Tuning a nanobody against a bacteriocin immunity protein

The starting design is a nanobody that sits against a mostly helical face of its target, a bacteriocin immunity protein from Lactiplantibacillus. Every structure and effect on binding here is a prediction model's informed guess, and none has been measured.

Target sequence: MCNVKSEVQGIIQDLYQELAPTAANQEIRAALLKAHQQLKQAPQLDHALIKRLTNDVTYNIFTKQLRLTPTENLLVSELLSVSHRLSA

Starting design: ELQLVESGGGLVQAGGSLTVSCAASGFTFGIRYMGWSRQAPGKERELVAMIDDSGTTNYADTVEGRFTISRDNAKNTLYLQMNSLKPEDTAMYYCVALVIGAVDPNGGNKFYWGQGTQVTVSG

The predicted pose of the binder on its target:
């Protein structure tokens, strides 16, 4: 539980670094940066923030039909898994 | 292999309603993200709605307030209720699933598409 915030922060940072700064990735990178800044300012993990982040990421993957690298796909999968655990 | 089969398309008068369905079969375990995409003649494919496994939805501005996406996880079935239909809604409607974290030696996300169901709105 205390470790979940650190886990999420690590995934967000790694995914941001893995996503090349291209036009296709711009919206996802912006969402990750915003979430990073919001998590830094909050003492507790905001479950709704993580749900909004995963929704934004998934929406952009769908609408732009993005092909993720294996590393990016793994990191997105881990982020989705954390979000699912928080919703349970 | 995951297969998606749409049904329920047809001819409907402008202002009418229609529900299209998508049955998922084969490997269906853990499909978290599904949606409806449409393509009208001479136009680019457009994602009109998406839904996750918890029921969170997103809609394109062009259909907001008129279309409702839903899913029955027990039946592996996705629905799109279309109300107040307009001639510009005429298109082939495709069921689409996004699988992230799929086991693949080469990695990467996968999109699965159905063959589509035609919706024609006469006006």
């Amino acid at each position: 539980m205390c470790n979940v915030k650190s886990e999420v922060q690590g995934i967000i940072q790694d995914l941001y670094q893995e996503l090349a700064p291209t036009a296709a990735n711009q919206e996802i990178r912006a969402a990750l940066l915003k979430a990073h800044q919001q998590l830094k300012q909050a003492p507790q993990l905001d479950h709704a923030l993580i749900k909004r982040l995963t929704n934004d990421v998934t929406y952009n993957i769908f609408t732009k039909q993005l092909r993720l690298t294996p590393t990016e796909n793994l990191l997105v999968s881990e982020l989705l898994s954390v979000s699912h655990r928080l919703s349970a | 292999e995951l297969q998606l089969v749409e049904s329920g398309g047809g001819l409907v008068q402008a202002g009418g309603s229609l529900t299209v369905s998508c049955a998922a079969s084969g490997f269906t375990f853990g499909i978290r993200y599904m949606g409806w995409s449409r393509q009208a003649p001479g136009k680019e494919r457009e994602l009109v709605a998406m839904i996750d496994d918890s029921g969170t939805t997103n809609y394109a501005d062009t259909v907001e307030g008129r279309f409702t996406i839903s899913r029955d996880n027990a039946k592996n079935t996705l629905y799109l209720q279309m109300n107040s239909l307009k001639p510009e809604d005429t298109a082939m409607y495709y069921c689409v699933a996004l699988v992230i974290g799929a086991v693949d030696p080469n990695g990467g996300n996968k999109f699965y598409w159905g063959q589509g169901t035609q919706v024609t709105v006469s006006g």

Residues are numbered sequentially along each chain, without an antibody numbering scheme. Substituted residues always belong to the binder, and the residues they touch belong to the target.

The target's Phe62 lies at the centre, surrounded by the binder's Tyr33 in the first binding loop (CDR1), Leu47 in the framework, Met50 in CDR2, and Val96, Leu98 and Phe111 in CDR3. On one flank, binder Asp52 forms a salt bridge with target Lys51. On the other, CDR3 hydrogen bonds to target Asn73 and the backbone of a nearby loop. Each trial is compared with the reference, the best design so far.

1. Problem: Binder Leu98 rests against target Ile61 and Phe62. What happens with Leu98 to Ile? Solution: The substitution is predicted to be very harmful, and the reference stays. The model cannot place the variant reliably, so its contacts are unknown. Isoleucine is equally hydrophobic but branches closer to the backbone, which suggests that shape matters here.

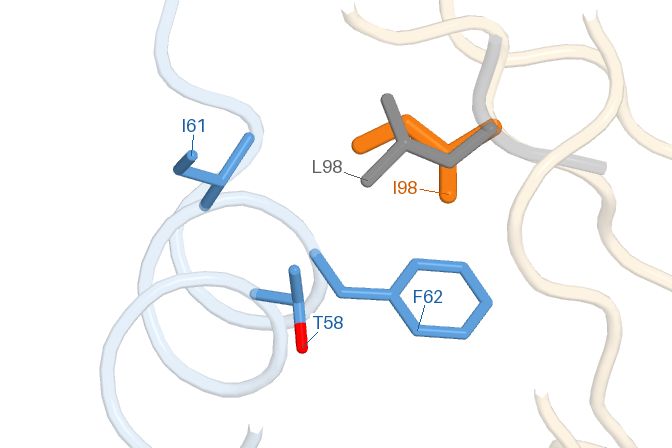
Leu98 to Ile beside target Thr58, Ile61 and Phe62, with the old side chain gray, the new one orange and target residues blue. Here and below, any dashes link polar atoms that lie close in one sampled model; the discussion ignores those that don't recur across predictions.

2. Problem: Further along CDR3, Ile100 lies on target Val76, Ser77 and Leu80. How does Ile100 to Tyr fare? Solution: It is predicted to be damaging and is dropped. No dependable binding arrangement emerges. A long ring with a polar tip may fit this largely hydrophobic patch less well than compact isoleucine.

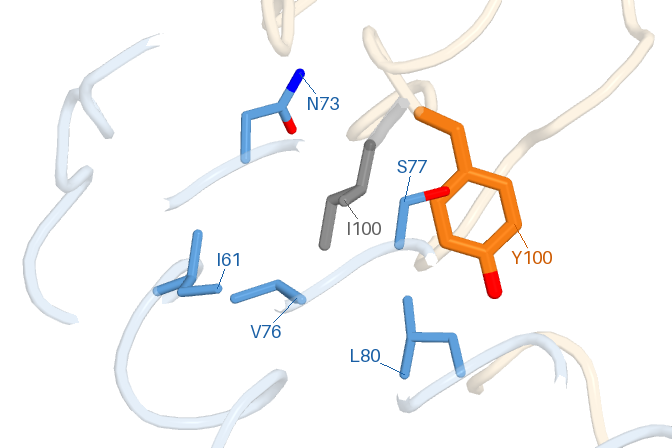
Ile100 to Tyr, laid onto the earlier pose, near target Val76, Ser77 and Leu80.

3. Problem: In CDR1, Tyr33 touches target Thr58, Phe62 and Leu80. What does Tyr33 to Trp do? Solution: This change is predicted to be highly advantageous and gives a new reference. Trp33 leaves Leu80, covers Thr58, Tyr59 and Phe62, and hydrogen bonds to Thr58. Binder Arg32 also gains hydrogen bonds to target Asn55 and Thr58. The broader ring, with its NH donor, probably suits this aromatic patch well enough to outweigh the loss of several CDR2 contacts, including the Lys51 salt bridge.

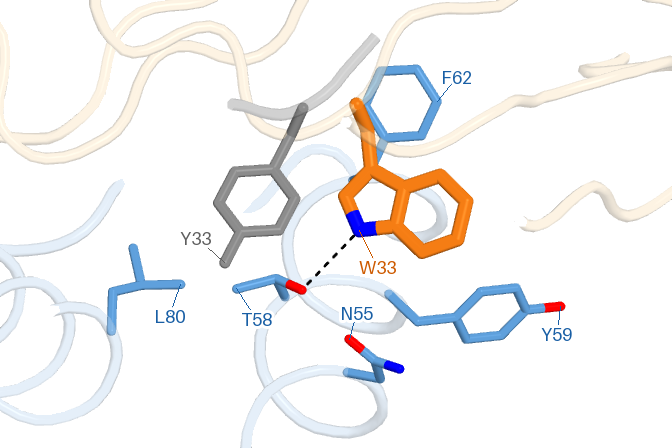
Tyr33 to Trp among target Thr58, Tyr59, Phe62 and Leu80.

4. Problem: Binder Asp53 grazes target His84, Ile100 now meets Thr58, Val76 and Leu80, and the Gly107 backbone bonds to Asn73. What follows from Asp53 to Arg, Ile100 to Arg and Gly107 to Asn? Solution: The combination is predicted to be severely damaging, and none of it is kept. The variant's position is too uncertain to read contacts. A charge on the hydrophobic patch is a plausible cause, though the three effects cannot be separated.

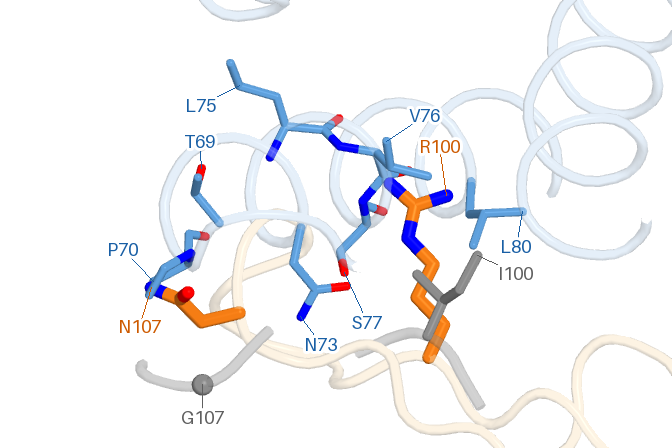
Ile100 to Arg and Gly107 to Asn, laid onto the earlier pose, near target Asn73, Val76 and Leu80.

5. Problem: Binder Leu98 and Phe111 both press on target Ile61 and Phe62, and Phe111 also reaches Gln65. What about Leu98 to Gly with Phe111 to Glu? Solution: Predicted to be very harmful, the pair is discarded. The model offers no trustworthy placement. Removing one hydrophobic side chain and replacing another with a charged one likely strips cover from the centre of the site.

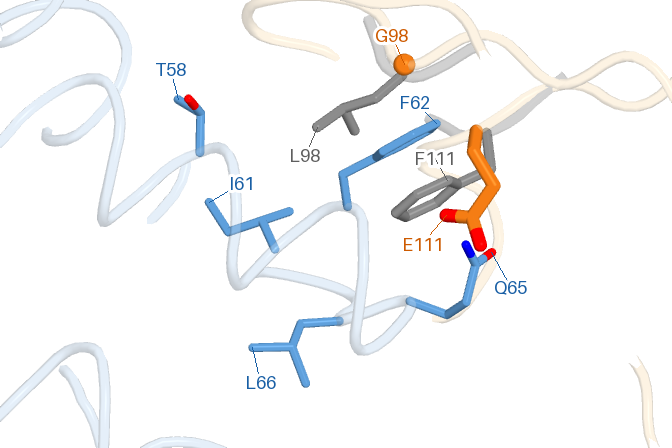
Leu98 to Gly and Phe111 to Glu, laid onto the earlier pose, by target Ile61, Phe62 and Gln65.

6. Problem: Gly35 in CDR1 only brushes target Phe62. What is the effect of Gly35 to Ile? Solution: It is predicted to be harmful, so glycine stays. Ile35 does lie against Phe62, but the binder shifts. Its Trp33 loses target Tyr59, and its Arg32 leaves Thr58 for Thr54 and the like-charged Lys51. The added bulk seems to push the binder out of a better position.

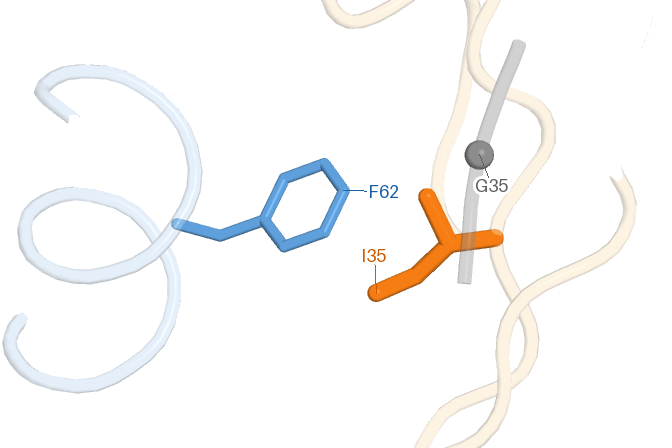
Gly35 to Ile next to target Phe62.

7. Problem: In CDR3, Ala102 has no consistent contact, while Gly108 skims target Leu68, Thr69, Pro70 and Asn73. How do Ala102 to Val and Gly108 to Arg perform? Solution: Together they are predicted to be helpful, and both enter the reference. Val102 lightly touches Asn73. Arg108 lies along Thr69 and Pro70 and hydrogen bonds to the backbone of Arg67 and Leu68, though it comes near Arg67's positive charge. These loop contacts may help, but neither substitution is tested alone.

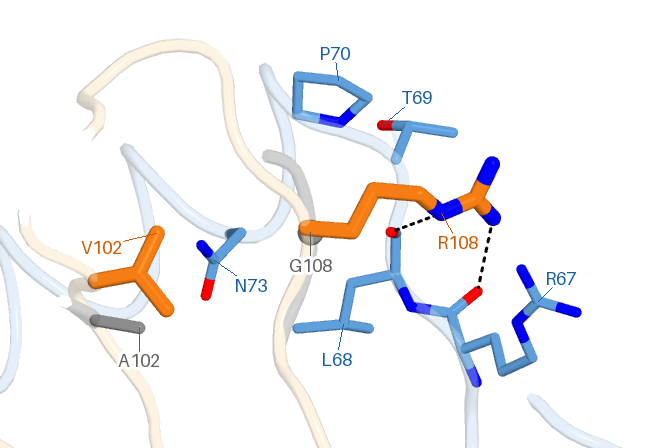
Gly108 to Arg and Ala102 to Val near target Arg67, Leu68, Pro70 and Asn73.

8. Problem: Binder Pro105 makes no lasting contact, and Phe111 sits on target Ile61, Phe62 and Gln65. What comes of Pro105 to Trp with Phe111 to Tyr? Solution: The pair is predicted to be very damaging, and the reference holds. Trp105 finds no steady partner. Tyr111 hydrogen bonds to the backbone of Ile61 and Leu66, but no longer lies against Ile61, and binder Gly107 and Arg108 lose bonds to target Asn73 and Leu68. Either the added hydroxyl or the loss of rigid proline could disturb CDR3.

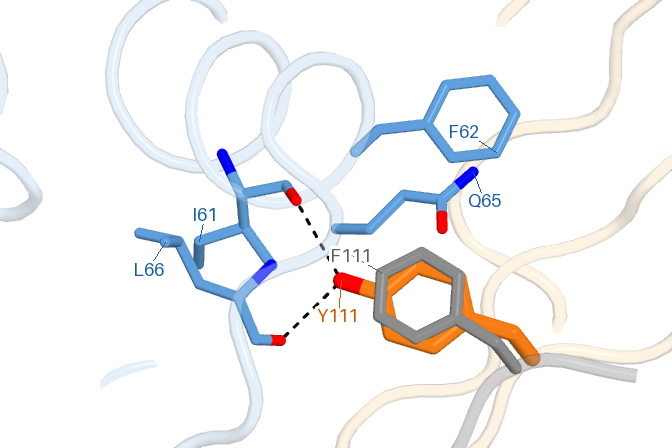
Phe111 to Tyr with target Ile61, Phe62, Gln65 and Leu66.

9. Problem: Arg32 in CDR1 hydrogen bonds to target Asn55 and Thr58 and leans on Thr58 and Leu80. Where does Arg32 to Val lead? Solution: The substitution is predicted to be advantageous and is carried forward. Val32 still rests on Thr58 and Leu80, though both hydrogen bonds vanish and binder Ile100 leaves Thr58. Valine may provide the useful packing without the cost of confining a flexible, charged side chain.

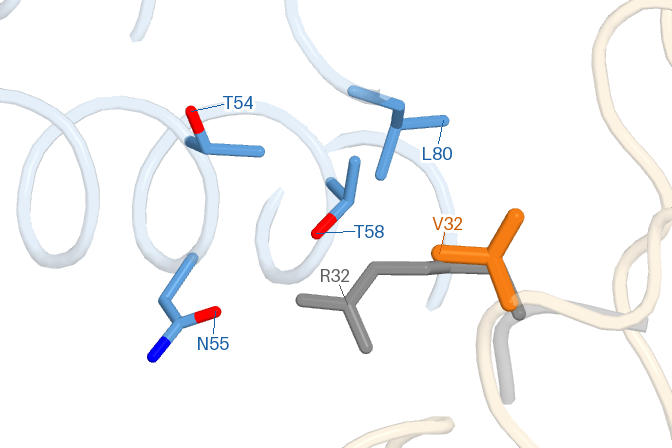
Arg32 to Val beside target Asn55, Thr58 and Leu80.

10. Problem: Binder Met34 grazes target Phe62, Asn109 bonds to the backbone of Leu66 and Leu68, and Phe111 covers Ile61, Phe62 and Gln65. What do Met34 to Ile, Asn109 to Gln and Phe111 to Leu bring? Solution: They are predicted to be very harmful and are set aside. Ile34 remains marginal, Gln109 loses both hydrogen bonds, and Leu111 loses Ile61. Asparagine's length and phenylalanine's breadth may both matter, although their effects are mixed here.

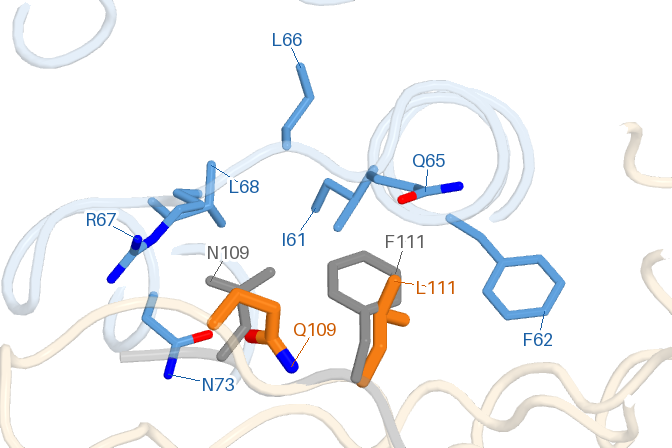
Asn109 to Gln and Phe111 to Leu near target Ile61, Phe62, Leu66 and Leu68.

11. Problem: Binder Met34 and Val102 lightly touch target Phe62 and Asn73 respectively, and the Gly107 backbone bonds to Asn73. How does the design respond to Met34 to Asn, Val102 to Trp and Gly107 to Ala? Solution: This set is predicted to be severely damaging, leaving the reference unchanged. Trp102 reaches Ser81 and Ala107 keeps the bond, but Asn34 has no stable contact and binder Gly101 loses its own bond to Asn73. Position 34 usually points into a nanobody's core, so a polar residue there is one possible cause.

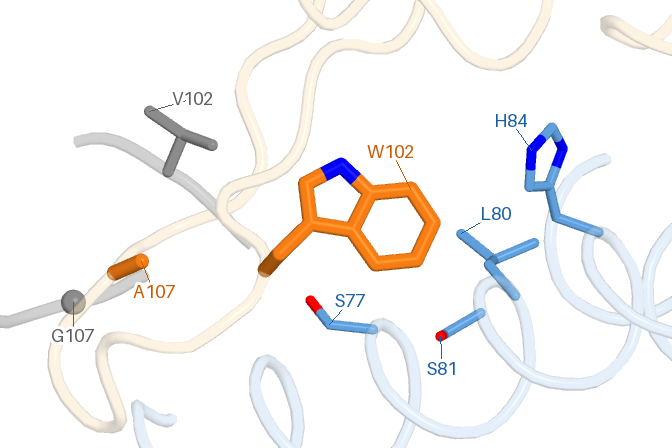
Val102 to Trp and Gly107 to Ala with target Ser77, Leu80, Ser81 and His84.

12. Problem: In CDR2, Asp52 and Thr56 each make only faint contact with target Asn55. What results from Asp52 to Asn with Thr56 to Ile? Solution: The pair is predicted to be harmful and is not kept. The binder moves, placing Asn52 near Leu80 and Ile56 on Leu80 and His84, while Trp33 loses its hydrogen bond to Thr58. The new hydrophobic side chain may draw the binder into a less favorable position.

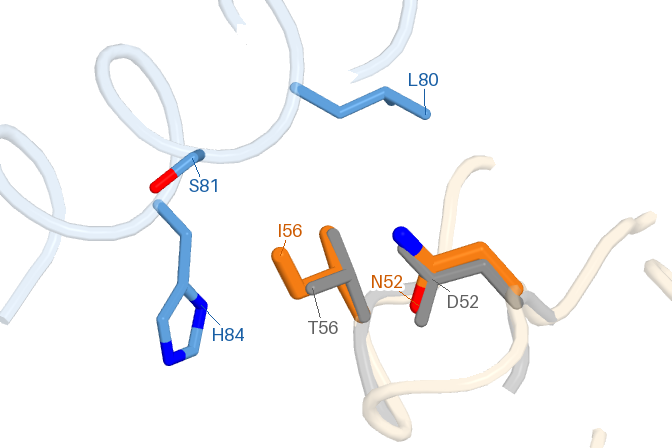
Asp52 to Asn and Thr56 to Ile, with the old binder laid onto the new pose, near target Leu80, Ser81 and His84.

13. Problem: Ser54 in CDR2 has no regular partner on the target. What does Ser54 to Asp do? Solution: It is predicted to be harmless but brings no clear gain, so the reference keeps serine. Asp54 forms a salt bridge with target Lys51. At the edge of an interface, such a pair may only repay the water that each charge gives up.

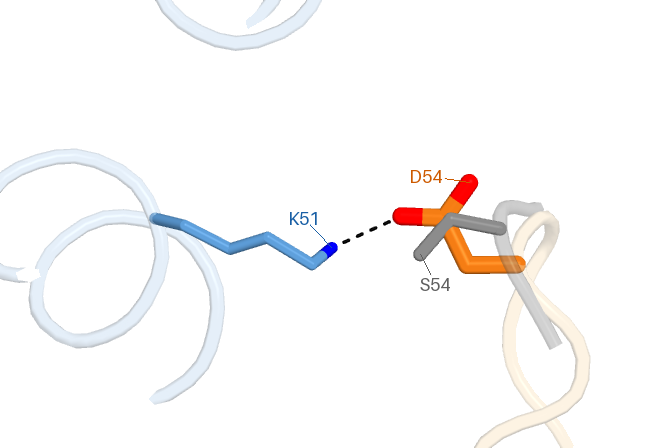
Ser54 to Asp beside target Lys51.

14. Problem: Binder Trp33 bonds to target Thr58 and shares Tyr59 and Phe62 with binder Met50, which also touches Thr63. How do Trp33 to Tyr and Met50 to Leu fare? Solution: Predicted to be damaging, they are dropped. Tyr33 keeps the same neighbours but lacks the hydrogen bond, and Leu50 loses Thr63. This agrees with the preference for tryptophan in trial 3, though leucine may contribute too.

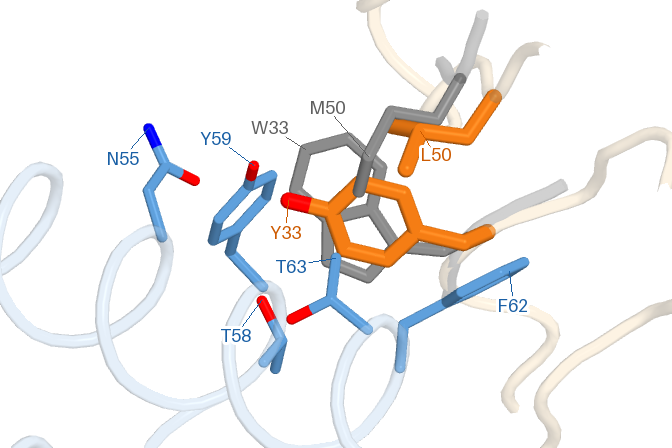
Trp33 to Tyr and Met50 to Leu against target Thr58, Tyr59, Phe62 and Thr63.

15. Problem: Binder Asn58, in CDR2, rests on target Tyr59. What happens with Asn58 to Lys? Solution: The substitution is predicted to be harmful, and asparagine stays. Lys58 still touches Tyr59, while over in CDR3 Gly101 loses its bond to target Asn73. The local contacts do not explain this result.

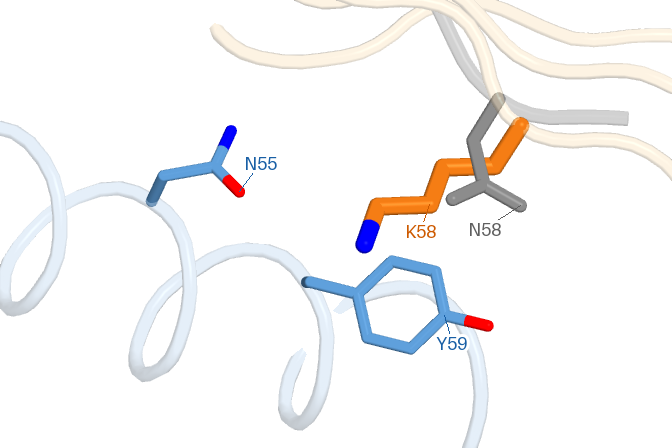
Asn58 to Lys near target Asn55 and Tyr59.

16. Problem: Binder Asp52 skims target Asn55, Asn106 brushes Arg67 and Pro70, and Arg108 lies on Thr69, Pro70 and the like-charged Arg67. What is the effect of Asp52 to Asn, Asn106 to Asp and Arg108 to Gly? Solution: The trio is predicted to be helpful and joins the reference. Asn52 hydrogen bonds to Asn55, Asp106 lightly touches Arg67, and the Gly108 backbone bonds to Asn73. The new bonds and reduced repulsion near Arg67 could both contribute, so no single substitution earns the credit.

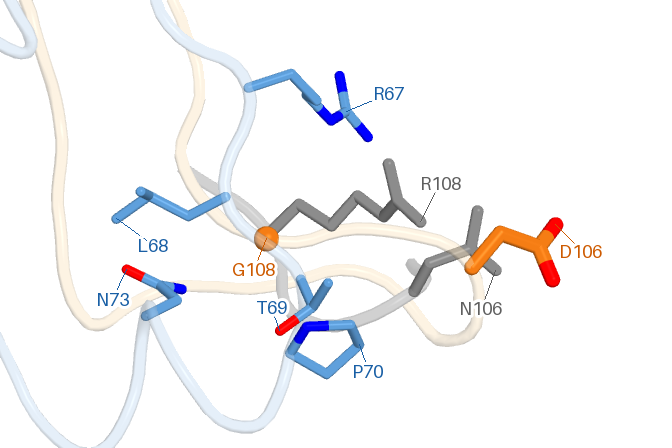
Arg108 to Gly and Asn106 to Asp near target Arg67, Pro70 and Asn73.

The best design overall comes from trial 16. It differs from the start by Arg32 to Val, Tyr33 to Trp, Asp52 to Asn, Ala102 to Val and Asn106 to Asp. Together these are predicted to be highly advantageous, and the interface is modelled with confidence.

Final design: ELQLVESGGGLVQAGGSLTVSCAASGFTFGIVWMGWSRQAPGKERELVAMINDSGTTNYADTVEGRFTISRDNAKNTLYLQMNSLKPEDTAMYYCVALVIGVVDPDGGNKFYWGQGTQVTVSG

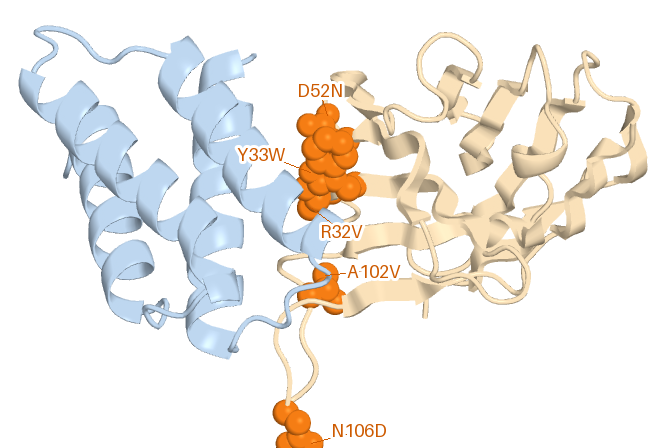
The final complex, with the target pale blue, the binder pale orange and side chains that differ from the start as orange spheres.

The predictions favor a closely fitted hydrophobic cradle around target Phe62, built from binder Trp33, Leu47, Met50, Val96, Leu98 and Phe111. Tryptophan at position 33, which also hydrogen bonds to target Thr58, gives the largest predicted gain. Beside this core, they favor compact hydrophobic side chains at binder positions 32 and 100, facing target Leu80.

Around the rim, the favored design uses short polar groups: binder Asn109 for the backbone of target Leu66 and Leu68, Asn52 for target Asn55, and the backbones of Gly101 and Gly108 for target Asn73. The predictions argue against isoleucine at binder positions 35 and 98, tyrosine at 100 and lysine at 58. Less directly, the combined trials discourage replacing Met34, Asn109 or Phe111. Added contacts are best avoided when they displace those around target Thr58 and Asn73.